# Reshaping an antibody interface on a thiamine-binding protein

The target was a thiamine-binding protein domain-containing protein from Bacillaceae: MSTVLAGIQLLPNLKEDHTGGMIDHSLQLVEKSGLRYEVGPLETVVEGDLDSVMSLIQSIQEDAIQTGADELLSHVKIHYRKDGVSFEDKK

The starting binder was an antibody Fv: VH: EVQLVQSGAEVKKPGESLKISCKGSGYKYTIYIIGWVRQMPGKGLEWMGMIWVNSGLIRYSPSFQGQVTISADKSITTAYLQWSSLKASDTAMYYCARDSYGYPDEYDGPWGQGTLVTVSS VL: DIVMTQTPLSSPVTLGQPASISCRSSQSLLGPTGSDYLSWLQQRPGQPPRLLIYKASNRASGVPDRFSGSGAGTDFTLKISRVEAEDVGVYYCMQDGFAPTTFGGGTKVEIK

Predicted complex (target, then binder):
Amino acid sequence: MSTVLAGIQLLPNLKEDHTGGMIDHSLQLVEKSGLRYEVGPLETVVEGDLDSVMSLIQSIQEDAIQTGADELLSHVKIHYRKDGVSFEDKK
Amino acid sequence: EVQLVQSGAEVKKPGESLKISCKGSGYKYTIYIIGWVRQMPGKGLEWMGMIWVNSGLIRYSPSFQGQVTISADKSITTAYLQWSSLKASDTAMYYCARDSYGYPDEYDGPWGQGTLVTVSS
Amino acid sequence: DIVMTQTPLSSPVTLGQPASISCRSSQSLLGPTGSDYLSWLQQRPGQPPRLLIYKASNRASGVPDRFSGSGAGTDFTLKISRVEAEDVGVYYCMQDGFAPTTFGGGTKVEIK
Repeated sequence: MSTVLAGIQLLPNLKEDHTGGMIDHSLQLVEKSGLRYEVGPLETVVEGDLDSVMSLIQSIQEDAIQTGADELLSHVKIHYRKDGVSFEDKK
Repeated sequence: EVQLVQSGAEVKKPGESLKISCKGSGYKYTIYIIGWVRQMPGKGLEWMGMIWVNSGLIRYSPSFQGQVTISADKSITTAYLQWSSLKASDTAMYYCARDSYGYPDEYDGPWGQGTLVTVSS
Repeated sequence: DIVMTQTPLSSPVTLGQPASISCRSSQSLLGPTGSDYLSWLQQRPGQPPRLLIYKASNRASGVPDRFSGSGAGTDFTLKISRVEAEDVGVYYCMQDGFAPTTFGGGTKVEIK
């Protein structure tokens, strides 16, 4: 199984992007997932195996809708390499 | 009212398999993080692992990884804890608990009633 | 893993008197959103645990106001202003913000 990096930016109700492209509650869910992550100026980057990362993305989108958003625009970039990619590869 | 209802008490012999359940109802939110907790007779609480029922994301305590299997069926809002081969040292009370993940909710953080598992020769 | 250390191990209390329970974590429990993810549980004899306090100081639904939580970072306290007979049991602190979830060793509150 190879490790991926995913850059995640959420826009609930198409409104302002906030703190690393994350809703505050979604960031706590990222922390609770146990996956490595870094909060950037525009997006939050998560590292993990593909299945775990995709499961987390699913959960934080569903959570955003359930906690008050009528719609959500999600920008997700995935760096996927056959041999894996990690934060250390990006320096 | 939010409730977690666990399957009934079990009396087993070493080497037998077992799967116990934790069914949720009454939640305002459909995202469930269900944790499993062991309490050995006369002892404190030990976290075994958790599952995000909606997505299937699982995290085990290092002490329990490889010892049990956690799973879920989101269509019936049920989480499971499973042993392939029970030992006498598995005799304990097992609780499930909903992780509220920090959101205020009048139904925040319910615990199941517990499932007593007795494993004896 | 974050180690949770509770004191005292046992707290015998006269009815109507206060009780105070301390919990110390090996790492800060401050989450990325600025909240401390520390919970207090009550386990009455023969019953499952019950959530009393979440995010250090918020009472769960149905919890009497004689229960209060305080603290931040690594040091937390549960107080019972006037202990009643129904408060007999074991109290646990728990951190539920960071994987894996961990518990304190418990404090037994009993009537002397």

The site was mostly helical, covering target D24 to S33 and S52 to T67. The heavy chain reached both stretches, and the light chain met only the first. Numbering is sequential along each chain rather than by an antibody scheme. All structures and binding outcomes here were computed, and none was tested by experiment.

## CDR-L3 and CDR-H2

The first mutant carried light-chain G97K, replacing a glycine that made a backbone hydrogen bond to target Q28. The modelled interaction got much weaker, and the antibody could not be placed reliably. A long, charged side chain may not have fitted there.

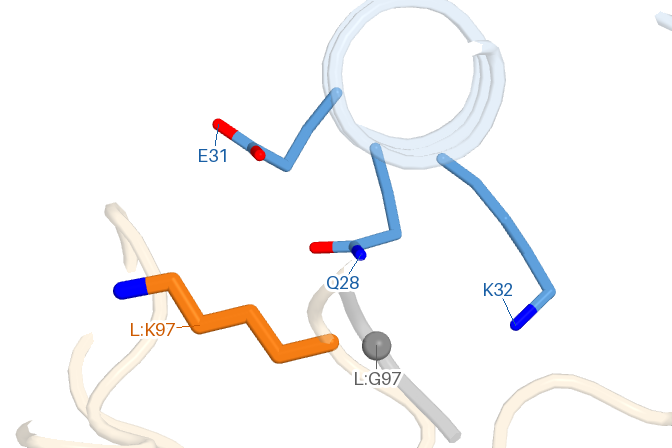
Light-chain G97K is laid onto the earlier pose near target Q28, E31 and K32, with the old residue gray, the new orange and the target blue. In every panel, a dashed line is a polar contact in that particular model; the description keeps to bonds found in a majority of the models.

Heavy-chain W52M replaced a tryptophan lying against target L29, K32, S33, L56 and S59. The substitution was expected to help, and this mutant became the current lead. Methionine kept only target L29 and S33, and heavy-chain M50 left target K32. However, heavy-chain I33, S55 and L57 gained contacts with target K32, Q58 and S55, respectively. A slimmer side chain probably let its neighbors settle closer.

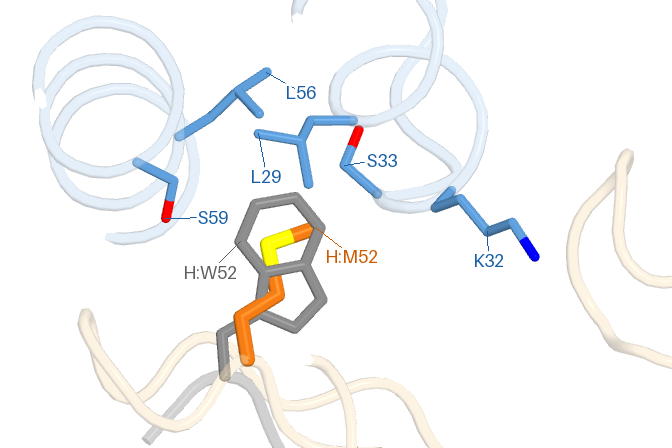
Heavy-chain W52M is shown with target L29, K32, S33, L56 and S59.

## CDR-H3

Heavy-chain D99I exchanged an aspartate that formed a salt bridge with target K32. Predicted binding stayed about the same, so the current lead was kept. Isoleucine still touched K32. Heavy-chain I31 traded packing on target Q66 for L29 and S59, and heavy-chain G102 gained a backbone hydrogen bond to target Q28, perhaps offsetting the lost charge pair.

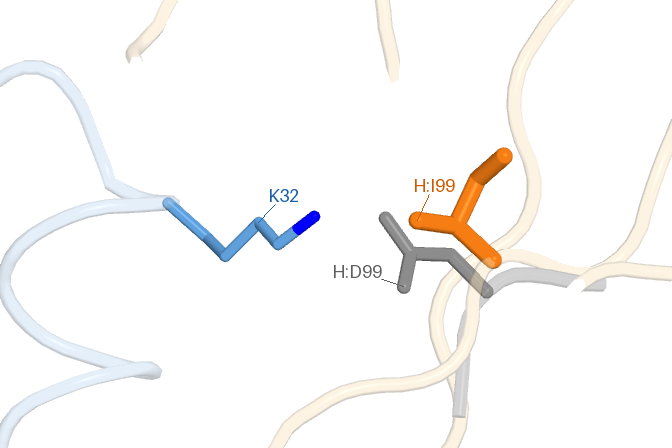
Heavy-chain D99I is shown beside target K32.

Heavy-chain Y101F removed the hydroxyl from a ring nestled against target H25, Q28, L29 and K32. By the model, this mutant was far less likely to bind. With no dependable pose the cause was uncertain, though the ring may have needed a polar group.

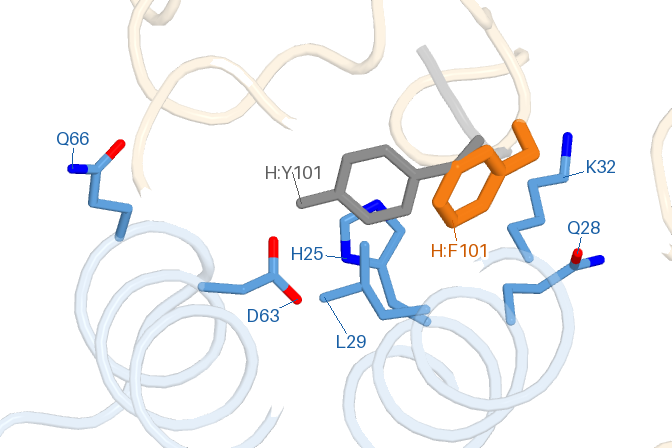
Heavy-chain Y101F is shown among target H25, Q28, L29, K32 and D63.

## Around target L29 to S33

Heavy-chain M52F came with light-chain G97L. The methionine had contacted target L29 and S33, while the glycine now only grazed target E31. The modelled interaction weakened sharply, leaving no trustworthy pose. Added bulk at either position could have been responsible.

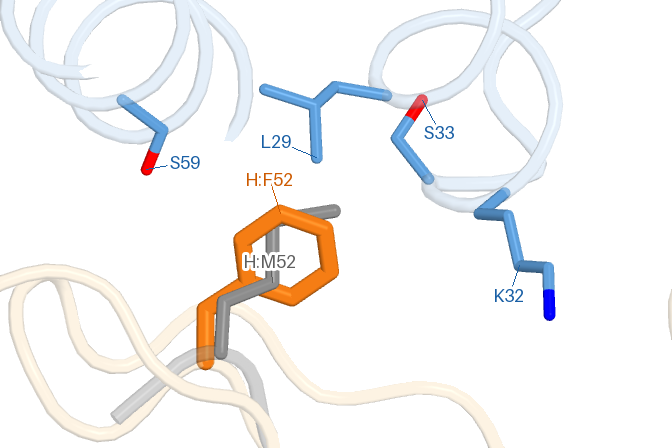
Heavy-chain M52F is shown with target L29, K32, S33 and S59.

Heavy-chain I33Y changed a residue resting on target K32. It was expected to hurt badly, and the antibody's placement became uncertain. The larger ring may have crowded the lysine.

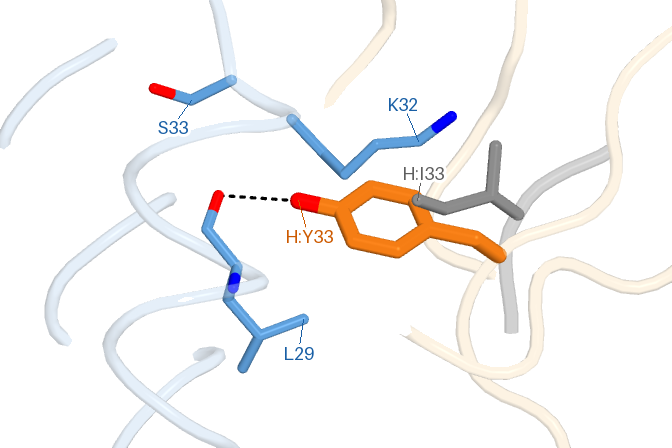
Heavy-chain I33Y is shown near target L29, K32 and S33.

Heavy-chain M52E and light-chain G97H again replaced the methionine on target L29 and S33 and the glycine near target E31. Predicted binding fell steeply, with no clear arrangement of the complex. A charge beside the leucine or a ring in place of glycine could each have been costly.

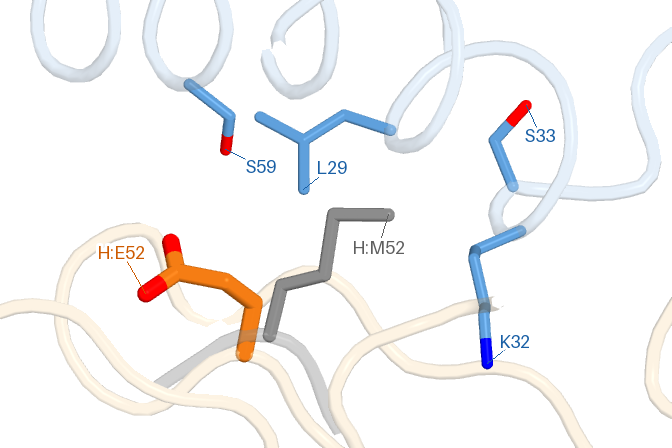
Heavy-chain M52E is laid onto the earlier pose beside target L29, K32, S33 and S59.

## Along target Q58 to T67

Heavy-chain Y29F and I31F altered two residues touching target Q66, with the isoleucine also meeting E62 and D63. The modelled interaction got weaker. Heavy-chain F29 made no lasting contact and F31 kept only target Q66, although heavy-chain Y101 gained a backbone hydrogen bond to target H25. Thinner coverage of this helix probably outweighed that gain.

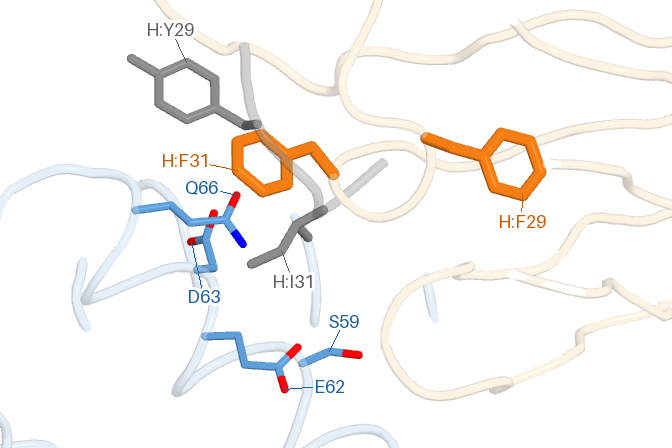
Heavy-chain I31F and Y29F are shown with target S59, E62, D63 and Q66.

The next mutant combined heavy-chain M52F and N54S. The methionine had sat on target L29 and S33, and the asparagine had hydrogen-bonded to target Q58, S59 and E62. Together the substitutions were expected to hurt. Phenylalanine added a contact with target S59, but serine kept only the E62 bond, and heavy-chain S55 left target Q58. The reduced polar network was a plausible cause, though neither substitution was tested alone.

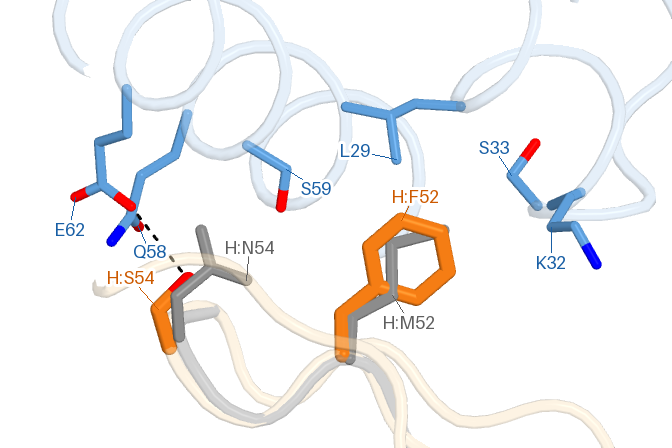
Heavy-chain M52F and N54S are shown with target L29, S33, Q58, S59 and E62.

Heavy-chain Y103F changed a tyrosine that lay against target H25 and T67 and hydrogen-bonded to D63. Binding became far less likely by the model, and no reliable pose emerged. A wholly nonpolar side chain may have suited this polar patch poorly.

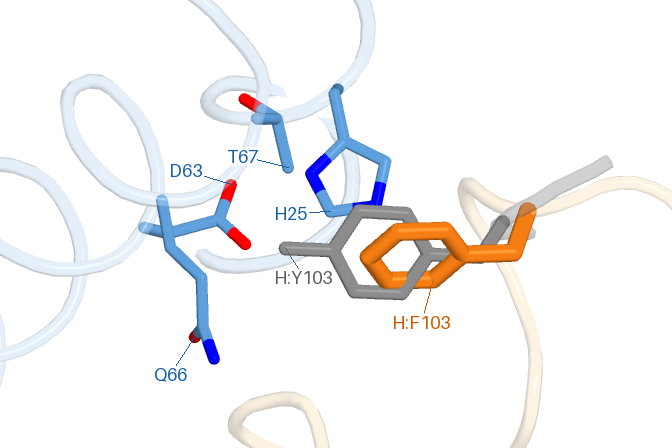
Heavy-chain Y103F is shown with target H25, D63, Q66 and T67.

Heavy-chain Y29F was paired with light-chain G97Y, at positions that had touched target Q66 and brushed E31, respectively. The modelled interaction got much weaker, and its geometry was unresolved. Crowding at light-chain position 97 would fit the earlier mutants, but the heavy-chain change could also have contributed.

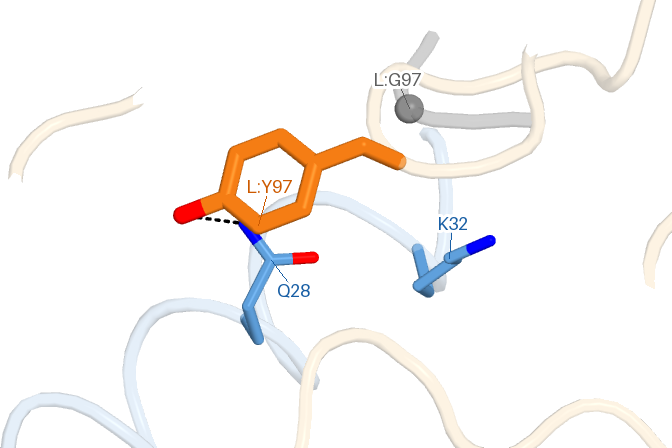
Light-chain G97Y is shown near target Q28 and K32.

Heavy-chain Y29L and I31H replaced the tyrosine on target Q66 and the isoleucine on target E62, D63 and Q66. This mutant was less likely to bind, by the model. Leucine found no steady partner, and histidine only skimmed D63. Heavy-chain I33 gained target L29, but heavy-chain N54 lost its hydrogen bond to target S59. Again, a looser hold on the helix seemed the likely cost.

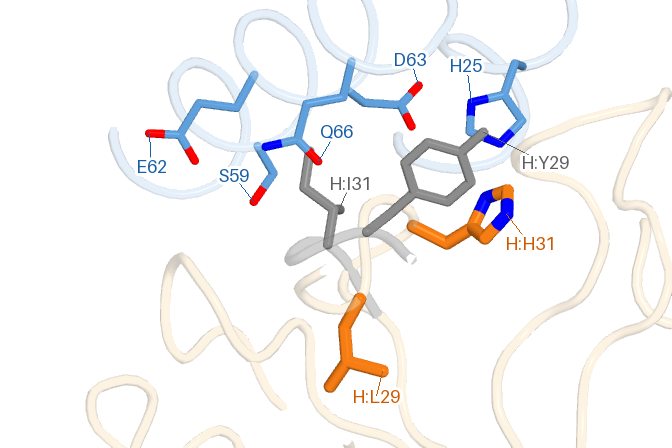
Heavy-chain I31H and Y29L are shown with target S59, E62, D63 and Q66.

## CDR-L1 and CDR-H2

Light-chain T33G removed a side chain that leaned on target D24. Predicted binding was essentially unchanged, and the substitution was not kept. Glycine scarcely reached D24, suggesting that this contact contributed little.

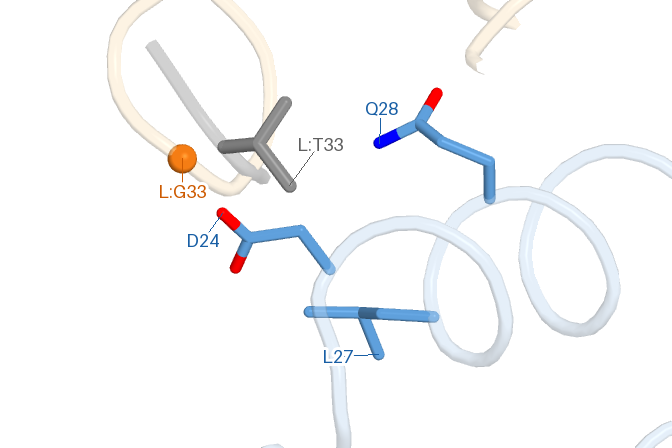
Light-chain T33G is shown with target D24, L27 and Q28.

Heavy-chain Y29F and S55A each removed a hydroxyl. The tyrosine had touched target Q66, while the serine had met target S55 and Q58 and hydrogen-bonded to S59. The pair was expected to hurt greatly and gave no credible pose. Losing the serine's bond may have mattered, but its effect was not isolated.

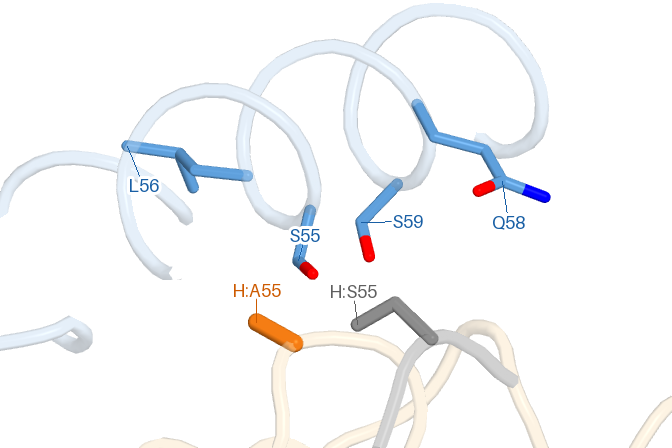
Heavy-chain S55A is shown with target S55, L56, Q58 and S59.

## CDR-H3 and the surrounding loops

Heavy-chain Y103R came with light-chain G97T. The tyrosine had contacted target H25 and T67 and hydrogen-bonded to D63, and the glycine had grazed target E31. The modelled interaction got stronger, and both substitutions joined heavy-chain W52M in the current lead. Arginine kept target H25 and T67 without the D63 bond, while threonine lightly touched target Q28 and E31. Heavy-chain I33 gained target L29, and light-chain D96 lost a backbone hydrogen bond to target K32. These contacts did not clearly explain the gain, though arginine's charge may have suited the nearby acidic D63.

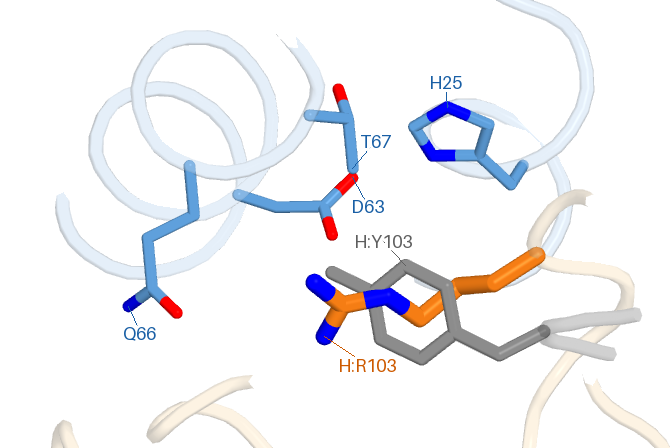
Heavy-chain Y103R is shown with target H25, D63, Q66 and T67.

Light-chain T33V changed a threonine that now touched target D24 and L27. It made no appreciable difference to predicted binding, so threonine stayed. The similarly shaped valine held both contacts, suggesting that the hydroxyl was dispensable.

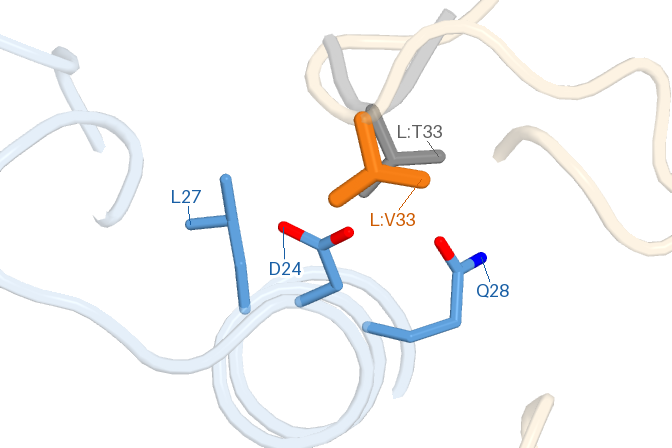
Light-chain T33V is shown with target D24, L27 and Q28.

Heavy-chain L57F and Y101W enlarged two side chains. The leucine had rested on target S33, S55 and L56. The tyrosine by now lay against target H25, L29 and D63, hydrogen-bonding to the last. By the model, this mutant was more likely to bind, and it became the current lead.

Phenylalanine extended its reach to target L35 and S52. Tryptophan kept the tyrosine's packing partners and hydrogen-bonded to the target H25 backbone instead. Heavy-chain M52 traded a contact it had acquired with target K32 for L56, heavy-chain S55 bonded to the backbone of target S55, and heavy-chain R103 met target D63. Broader packing and a ring that could still donate a hydrogen bond probably helped, though their shares could not be separated.

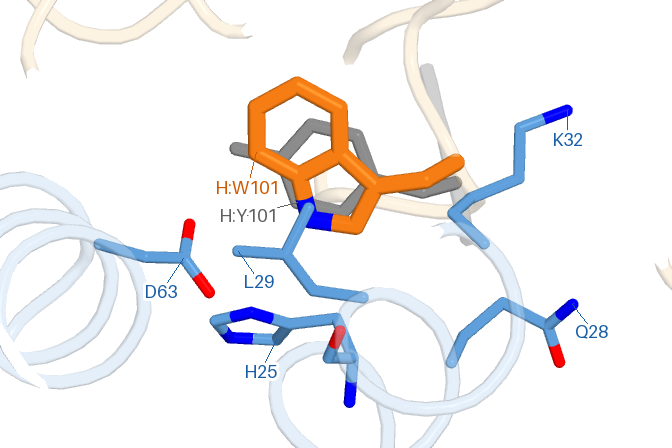
Heavy-chain Y101W is shown with target H25, Q28, L29, K32 and D63.

## The whole interface

The best design carried heavy-chain W52M, L57F, Y101W and Y103R with light-chain G97T. Its modelled interaction was far stronger than the starting antibody's, and its interface was predicted with confidence.

Its sequence was: VH: EVQLVQSGAEVKKPGESLKISCKGSGYKYTIYIIGWVRQMPGKGLEWMGMIMVNSGFIRYSPSFQGQVTISADKSITTAYLQWSSLKASDTAMYYCARDSWGRPDEYDGPWGQGTLVTVSS VL: DIVMTQTPLSSPVTLGQPASISCRSSQSLLGPTGSDYLSWLQQRPGQPPRLLIYKASNRASGVPDRFSGSGAGTDFTLKISRVEAEDVGVYYCMQDTFAPTTFGGGTKVEIK

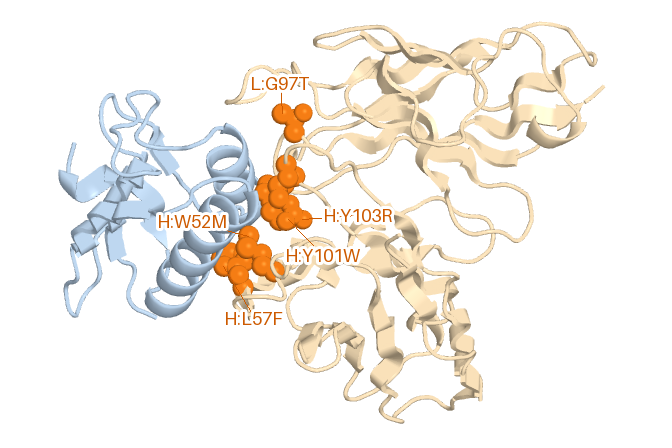
The final complex is shown with the target pale blue, the binder pale orange and the changed side chains as orange spheres.

The predictions favored hydrophobic packing supported by polar contacts. On the heavy chain, that meant flexible methionine at 52 against target L29, S33 and L56, with phenylalanine at 57 alongside. Near target H25 and D63, they favored a hydrogen-bonding ring at heavy-chain 101 and a polar-tipped side chain at 103. The favored designs retained heavy-chain Y29, I31, N54 and S55 along the target helix bearing S59 to Q66, and compact heavy-chain I33 on target K32. Light-chain 97 appeared to need something small, such as glycine or threonine, whereas light-chain 33 and heavy-chain 99 tolerated the changes tried.

The clearest things to avoid, by the model, were phenylalanine at heavy-chain 101 or 103 and tyrosine at heavy-chain 33. Large side chains at light-chain 97 and aromatic or acidic ones at heavy-chain 52 were also disfavored, although much of that evidence came from paired substitutions.